# Design review: a minibinder for a Luteibacter universal stress protein

The target is a universal stress protein from Luteibacter.

Target sequence: MFERILILVDGSAASDRAVHVCMDAAAALGSHVYALNVISPLPSVNLLADYLEGNVCFTRVTSHARALLDAAKQAGKAAGVDVSTEYTFDRRPDTVVVARANAHGCDMVVVPGRGKDHPRAFLHDVARNVLMNGEVPVLVCP

Starting binder: GLSPLENMSEEEWSELFMELMAAIARLKERGASKEEILRAVDRMLRRYGVSFKSFEEAMREFQ

Modelled complex:
């Protein structure tokens, strides 16, 4: 049990703490970590058009996601933990978390708790919805 | 936001938008050409009952 851990990474202070807790636990357990970032932009035709044309401003959004995931990967490396990463786009991070945990055979999910930088309902709903829709333990890191 | 396409709810537009962004990101990471990306977009639009022409018109209106 706890051979494969999914962690949701969002760049908040709670998320940074969650990453360190997750890597410490994974090192002790010999677990693989799957770090996930979900980007939830406001739907916009202009955003989509600019992304199709390869405009530099949307490279900033994916560069931010890559930087968050690279930091998680480095935290794993420092702890001797093997980390794989993914970012994707979705308005419902809880749905993606459940789907990815299932697809990768994760037996534990770590989510950041409430943070100043995130809507309360969004973060609260993620942990609750993962618990309601998943069959694996959920660790919420405040 | 409000749906830019006729007969599409805000919820449907939001879902389509996110699916398109995710697909484009995967294709760009793979090094796909713009032509490959546009073909994938067209296939996805058809799954939602949206013609590519209607999509192009919506994109021009919001430039």

All structures here are computer-generated and all binding effects are predicted from them; nothing is measured.

## Helices 1 and 3 around target Leu48 and Tyr51

Step 1 is p.Phe17Tyr + p.Ile24Glu + p.Lys28Glu + p.Met59Leu. Binder Phe17 lies against target residues 41–44, Leu47 and Leu48, Ile24 and Lys28 meet target Tyr51, and Met59 touches target Val45, Ala49 and Leu52. Swapped into the parent sequence (the best design so far), these mutations greatly impair predicted binding. No reliable pose emerges; two new carboxylates may suit this largely nonpolar patch poorly.

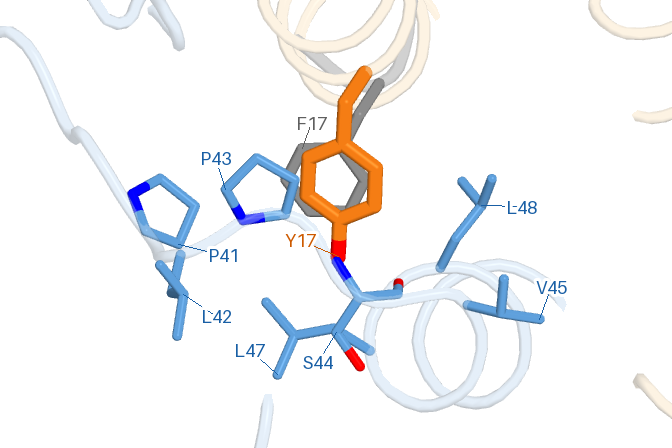
p.Phe17Tyr overlaid on the parent pose near target Pro43 and Leu48, with the old side chain gray, the new orange and target residues blue. Only one of the repeated predictions is pictured each time, with dashes for its possible hydrogen bonds; the text follows the consensus of the predictions, so the two can differ.

Step 2 is p.Trp13Phe + p.Ser14Leu + p.Lys28Glu + p.Phe62Ser. Binder Trp13 and Phe62 share target Val45, Ser14 grazes target Arg91, and Lys28 hydrogen-bonds to target Tyr51's backbone. One would expect this variant to bind more weakly than the parent sequence. Its placement is uncertain, but smaller side chains may leave Val45 exposed.

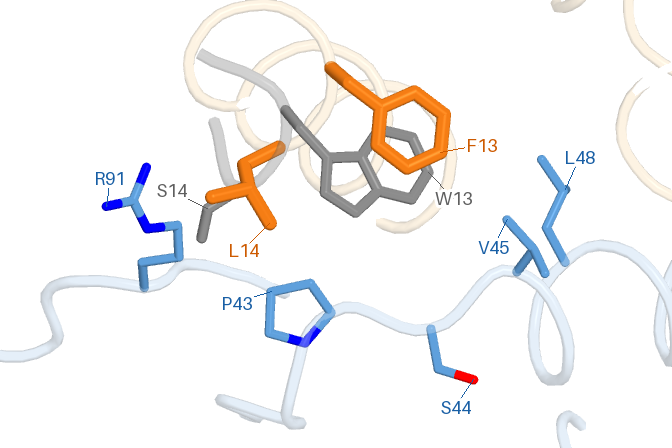
p.Trp13Phe + p.Ser14Leu near target Pro43, Val45 and Arg91.

Step 3 is p.Ala22Leu + p.Lys28Ala + p.Lys34Arg + p.Gln63Met. Binder Ala22 and Gln63 make marginal contact, Lys28 holds target Tyr51, and Lys34 forms a salt bridge with target Glu53. The combination probably impairs binding. With no dependable pose, loss of the Lys28 hydrogen bond is only one possible cause.

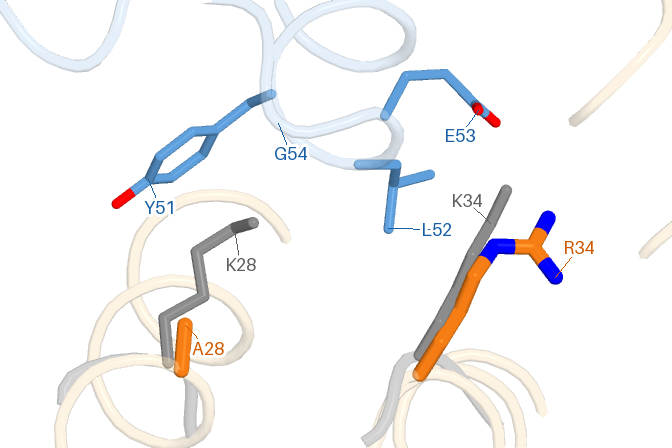
p.Lys28Ala + p.Lys34Arg overlaid on the parent pose near target Tyr51 and Glu53.

Step 4 is p.Gly1Asn + p.Val41Ala + p.Phe55Gln + p.Phe62Met. Binder Phe55 covers target Leu48 and Leu52, Phe62 covers target Val45, and the other two touch little. Of the two designs, the parent sequence is by far the better predicted binder. The variant cannot be placed reliably; polar glutamine may be a poor partner for leucines.

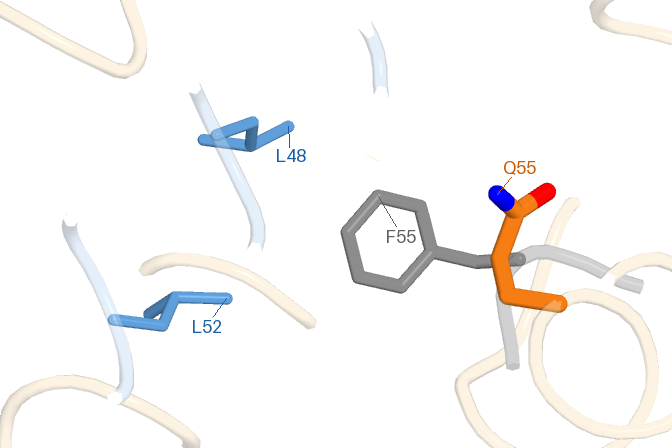
p.Phe55Gln overlaid on the parent pose near target Leu48 and Leu52.

Step 5 is p.Glu11Asp + p.Phe17Leu + p.Met21Val + p.Ala58Phe. Binder Glu11 pairs with target Arg91, Phe17 and Met21 share target Leu48, and Ala58 grazes target Val45. Under these mutations, predicted binding is far worse. The pose is unresolved, though short, branched valine could both reach less far and weaken helix 1.

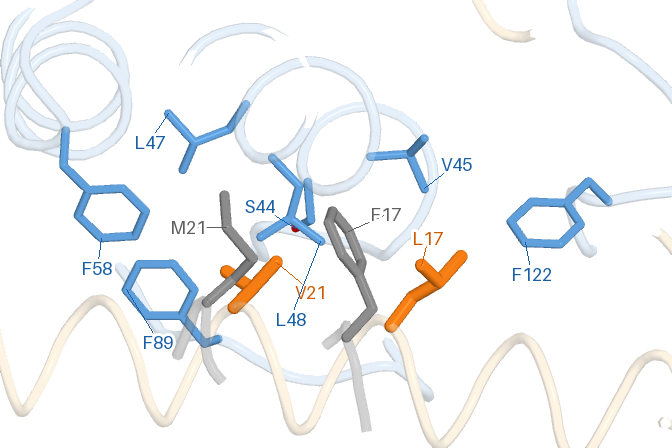
p.Phe17Leu + p.Met21Val near target Leu47, Leu48 and Phe89.

Step 6 is p.Ala25Ser + p.Lys28Arg + p.Glu29Gln + p.Phe55Tyr. Binder Ala25 and Lys28 touch target Tyr51, Glu29 hydrogen-bonds to target Tyr87, and Phe55 rests on target Leu48 and Leu52. Per the model, the set probably impairs recognition severely. No trustworthy pose results, but burying new hydroxyls without partners could make even these conservative changes costly.

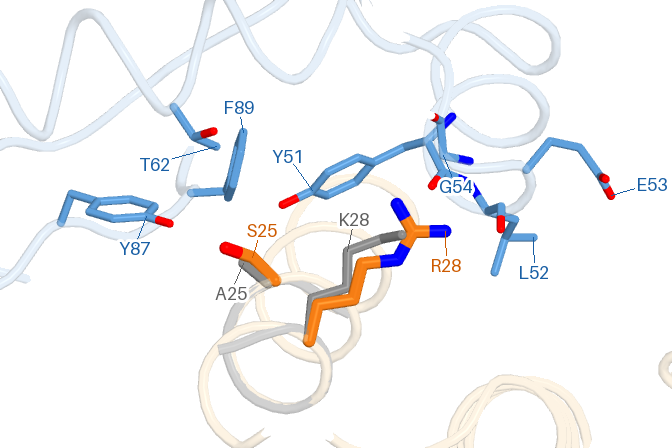
p.Ala25Ser + p.Lys28Arg overlaid on the parent pose near target Tyr51, Tyr87 and Phe89.

## Helix 1 along target Tyr87 to Phe89

Step 7 applies p.Ala22Asn to the still unchanged starting binder, whose Ala22 only brushes target Thr88 and Phe89. Swapped into the parent sequence, it boosts predicted binding and is carried forward. Asn22 hydrogen-bonds to Thr88 and the Phe89 backbone and rests against Phe89. Its amide likely helps by satisfying polar groups on this strand, which a methyl cannot do.

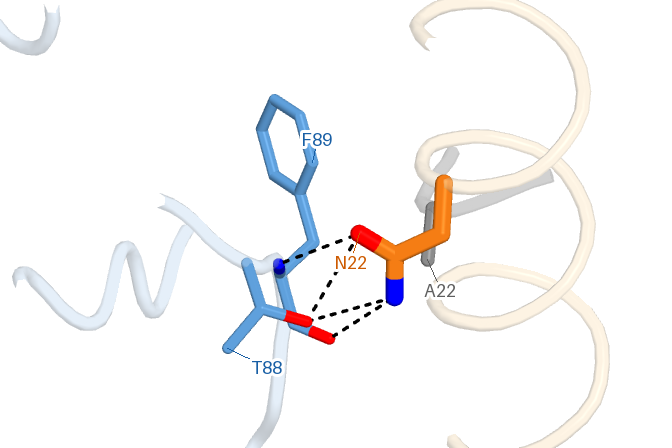
p.Ala22Asn beside target Thr88 and Phe89.

Step 8 is p.Gly1Ser + p.Trp13Phe + p.Ala25Met + p.Glu29Leu. Binder Gly1 grazes target Pro43, Trp13 covers target residues 43–45, and Ala25 and Glu29 meet target Tyr87. One would expect weaker binding than with the parent sequence. Phe13 keeps the same partners and Met25 and Leu29 reach target Phe58, but hydrogen bonds from positions 25 and 29 disappear. The added nonpolar contact may not repay that loss.

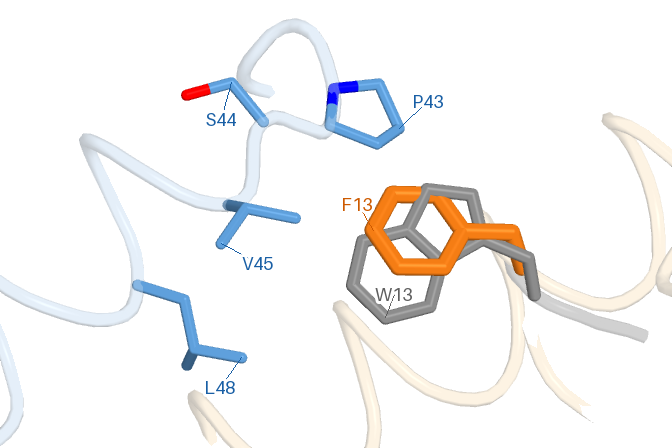
p.Trp13Phe beside target Pro43, Ser44 and Val45.

Step 9 is p.Met21Leu, at a methionine touching target Leu47, Tyr51 and Phe89. It probably makes little difference to binding and is not retained. Leu21 keeps Tyr51 and Phe89, suggesting that a similarly sized hydrophobic side chain suffices.

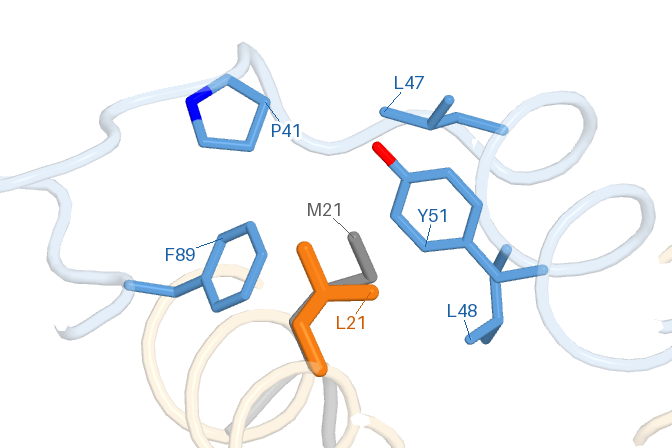
p.Met21Leu among target Leu47, Tyr51 and Phe89.

Step 10 is p.Ser14Glu + p.Met18Arg + p.Met21Tyr + p.Phe62Thr. Binder Ser14 hydrogen-bonds to target Arg91, Met18 nestles among target Pro41 and residues 89–91, Met21 also meets Phe89, and Phe62 touches target Val45. The better predicted binder is the parent sequence, by a wide margin. The variant has no convincing pose; arginine near Arg91 could bring repulsion, and tyrosine crowding.

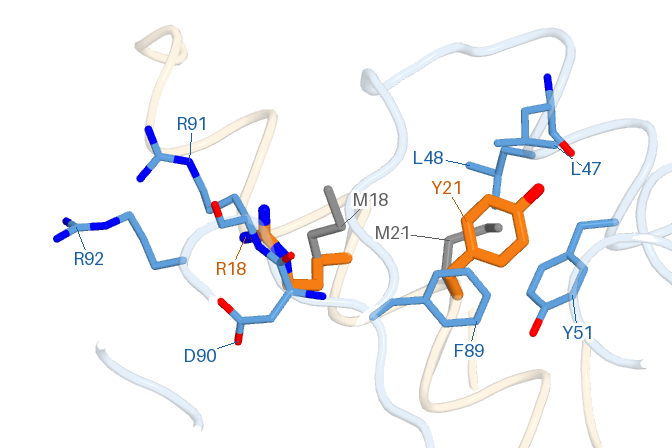
p.Met18Arg + p.Met21Tyr overlaid on the parent pose near target Tyr51, Phe89 and Arg91.

Step 11 is p.Ser14Tyr + p.Met21Glu + p.Ala25Phe + p.Ala58Gly. The old residues respectively touch target Arg91, Phe89, Tyr87 and, faintly, Val45. Under this set, modelled binding is much worse. The binder's position is uncertain, but burying a charge at position 21 is a plausible cause.

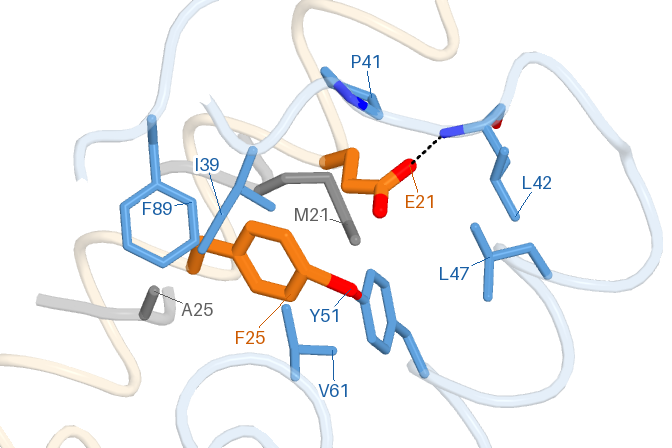
p.Met21Glu + p.Ala25Phe near target Leu47, Tyr51 and Phe89.

## Helix 1 between target Leu48 and Arg91

Step 12 is p.Ser14Leu + p.Glu15Asp + p.Phe17Gln + p.Gln63Arg. Binder Ser14 hydrogen-bonds to target Arg91, Glu15 has no steady partner, Phe17 spans the target's Pro41 loop, Leu47 and Leu48, and Gln63 grazes target Asn46. Per the model, the set probably enhances recognition, and all four mutations are kept.

The binder shifts, with Leu14 against target Arg91 and Gln17 against target Leu48. Asp15 forms salt bridges with target Arg91 and Arg92, and Arg63 with target Glu53. These charge pairs may outweigh the lost aromatic contacts with the loop, although no single mutation can be credited.

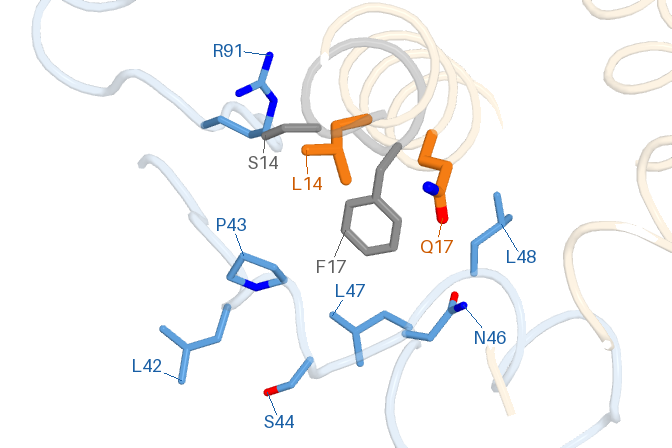
p.Ser14Leu + p.Phe17Gln near target Pro43, Leu48 and Arg91.

Step 13 repeats p.Met21Leu, with the methionine now among target Leu47, Leu48, Phe58 and Phe89. Swapped into this parent sequence, it leaves predicted binding about the same and is not adopted. Leucine keeps those partners, so the two seem interchangeable. Binder Lys28 gains contact with target Phe58, and Lys34 a hydrogen bond to target Tyr51's backbone, without evident benefit.

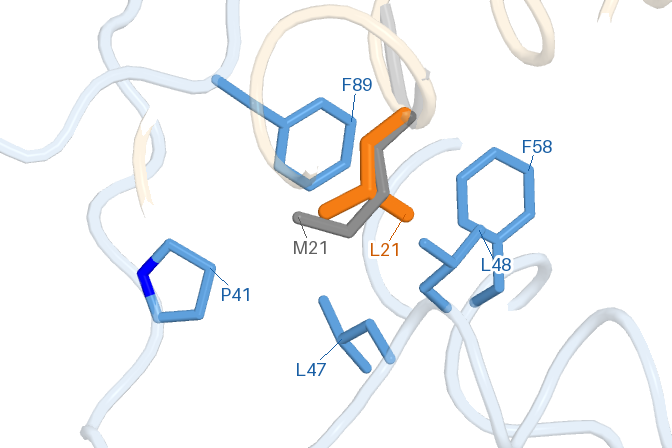
p.Met21Leu among target Leu47, Leu48, Phe58 and Phe89.

Step 14 is p.Leu14Val + p.Gln17Met + p.Arg26Leu + p.Ile37Ala. Binder Leu14, Gln17 and Ile37 rest on target Arg91, Leu48 and Tyr51 respectively, while Arg26 has no steady contact. One would expect this variant to bind far more weakly than the parent sequence. Val14, Met17 and Ala37 hardly reach the target, so loosened packing at several sites is the likely reason.

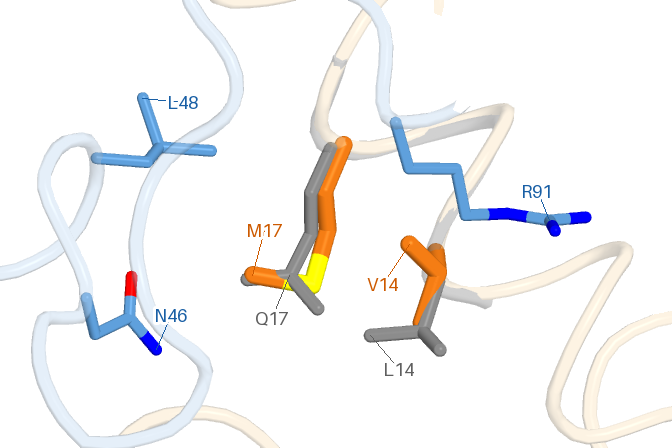
p.Leu14Val + p.Gln17Met near target Asn46, Leu48 and Arg91.

Step 15 is p.Leu14Val + p.Asp15Gln + p.Met18Gly + p.Leu20Phe. Binder Leu14, Asp15 and Met18 all engage target Arg91, and Leu20 touches target Leu48. The set probably impairs binding greatly. In a shifted pose, Val14 and Phe20 still make contact, but Gln15 trades salt bridges for hydrogen bonds and Gly18 scarcely reaches target Pro41 and Phe89. Glycine may both leave a cavity and destabilize the helix.

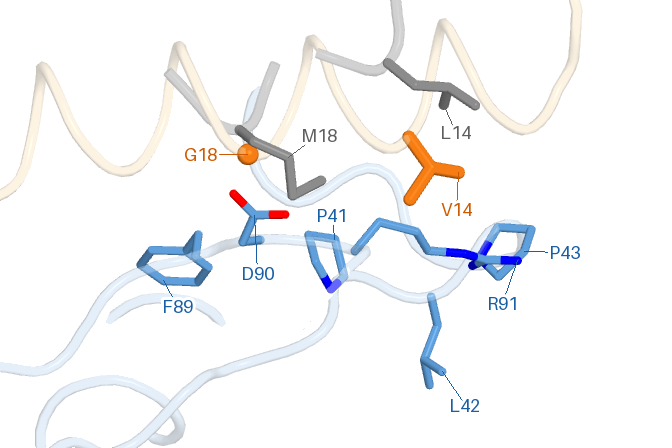
p.Leu14Val + p.Met18Gly near target Pro41, Phe89 and Arg91.

## Binder position 21 and the helix 3 edge

Step 16 is p.Met21Leu + p.Ser33Thr + p.Met59Leu + p.Arg60Phe. Binder Met21 sits among target Leu47, Leu48, Phe58 and Phe89, Met59 touches target Leu48 and Ala49, and Ser33 and Arg60 lack steady partners. Of the two designs, the better predicted binder is the variant, which becomes the parent sequence.

Both leucines keep the methionines' partners, and Thr33 makes no steady contact. Phe60 now lies against target Ala49 and Glu53, while binder Gln17 gains a hydrogen bond to target Asn46. Since p.Met21Leu alone is neutral, the new aromatic contact is a plausible contributor, though it is never tested separately.

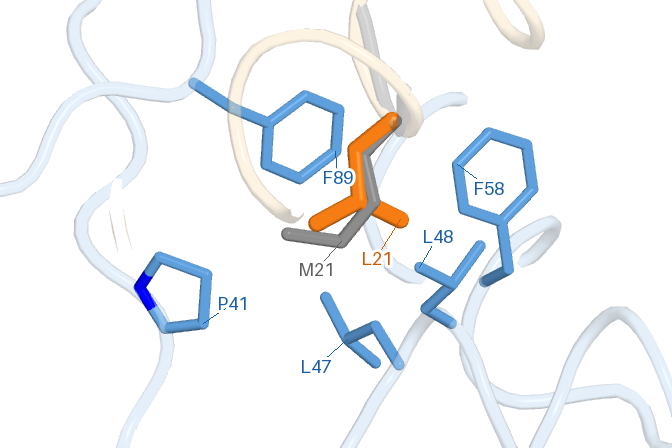
p.Met21Leu near target Pro41, Leu48, Phe58 and Phe89.

Step 17 is p.Leu21Met + p.Ile37Met + p.Glu56Ser + p.Arg63Trp. Binder Leu21 occupies the same hydrophobic cluster, Ile37 touches target Tyr51, Glu56 grazes target Leu52, and Arg63 pairs with target Glu53. Under these mutations, predicted binding is worse. Met21 keeps its partners, but Met37 only skims Tyr51, and Trp63 lies on target Asn46, which loses its hydrogen bond to binder Gln17. Those changes and the missing salt bridge probably matter more than position 21.

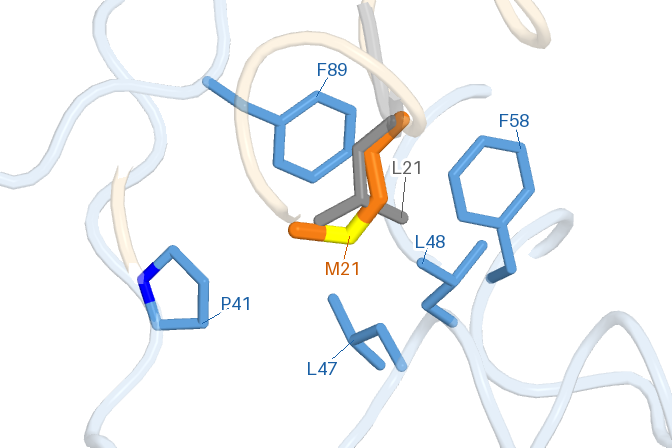
p.Leu21Met among target Leu47, Leu48, Phe58 and Phe89.

## The interface as a whole

The best design combines steps 7, 12 and 16. Its interface is confidently modelled, and its predicted binding is far better than the starting binder's.

Final sequence: GLSPLENMSEEEWLDLQMELLNAIARLKERGATKEEILRAVDRMLRRYGVSFKSFEEALFEFR

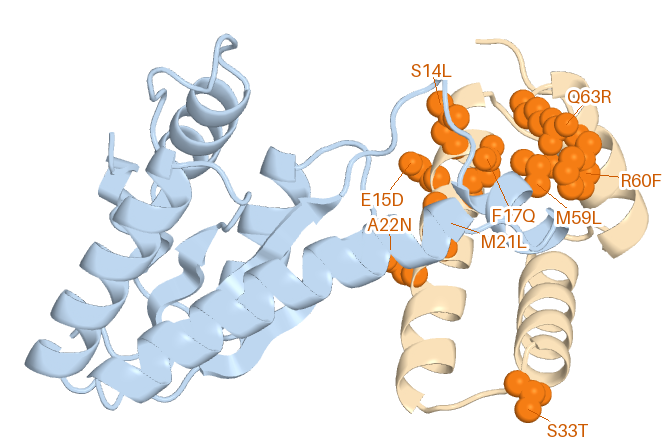
The final complex, with the target pale blue, the binder pale orange and side chains that differ from the start as orange spheres.

The predictions favor a hydrophobic center: binder Met18 against target Pro41 and Phe89, leucine or methionine at 21, and Ile24 and Ile37 against target Tyr51. Binder Leu20, Phe55 and Leu59 cover target Leu48, while Leu14 and Phe60 extend the packing to target Arg91 and Ala49 respectively.

Around that center, they favor matched polar partners. Binder Asn22 on the target's Thr88–Phe89 strand is the only gain traced to one mutation. The best design also pairs Asp15 with target Arg91 and Arg92, Gln17 with target Asn46, Glu29 with target Arg66 and Tyr87, and Arg63 with target Glu53.

They disfavor charges at binder positions 18, 21 and 24, polar groups at 55, very small residues at 18 and 37, and loss of the final design's salt bridges. These cautions all come from combined mutations, so each remains an inference.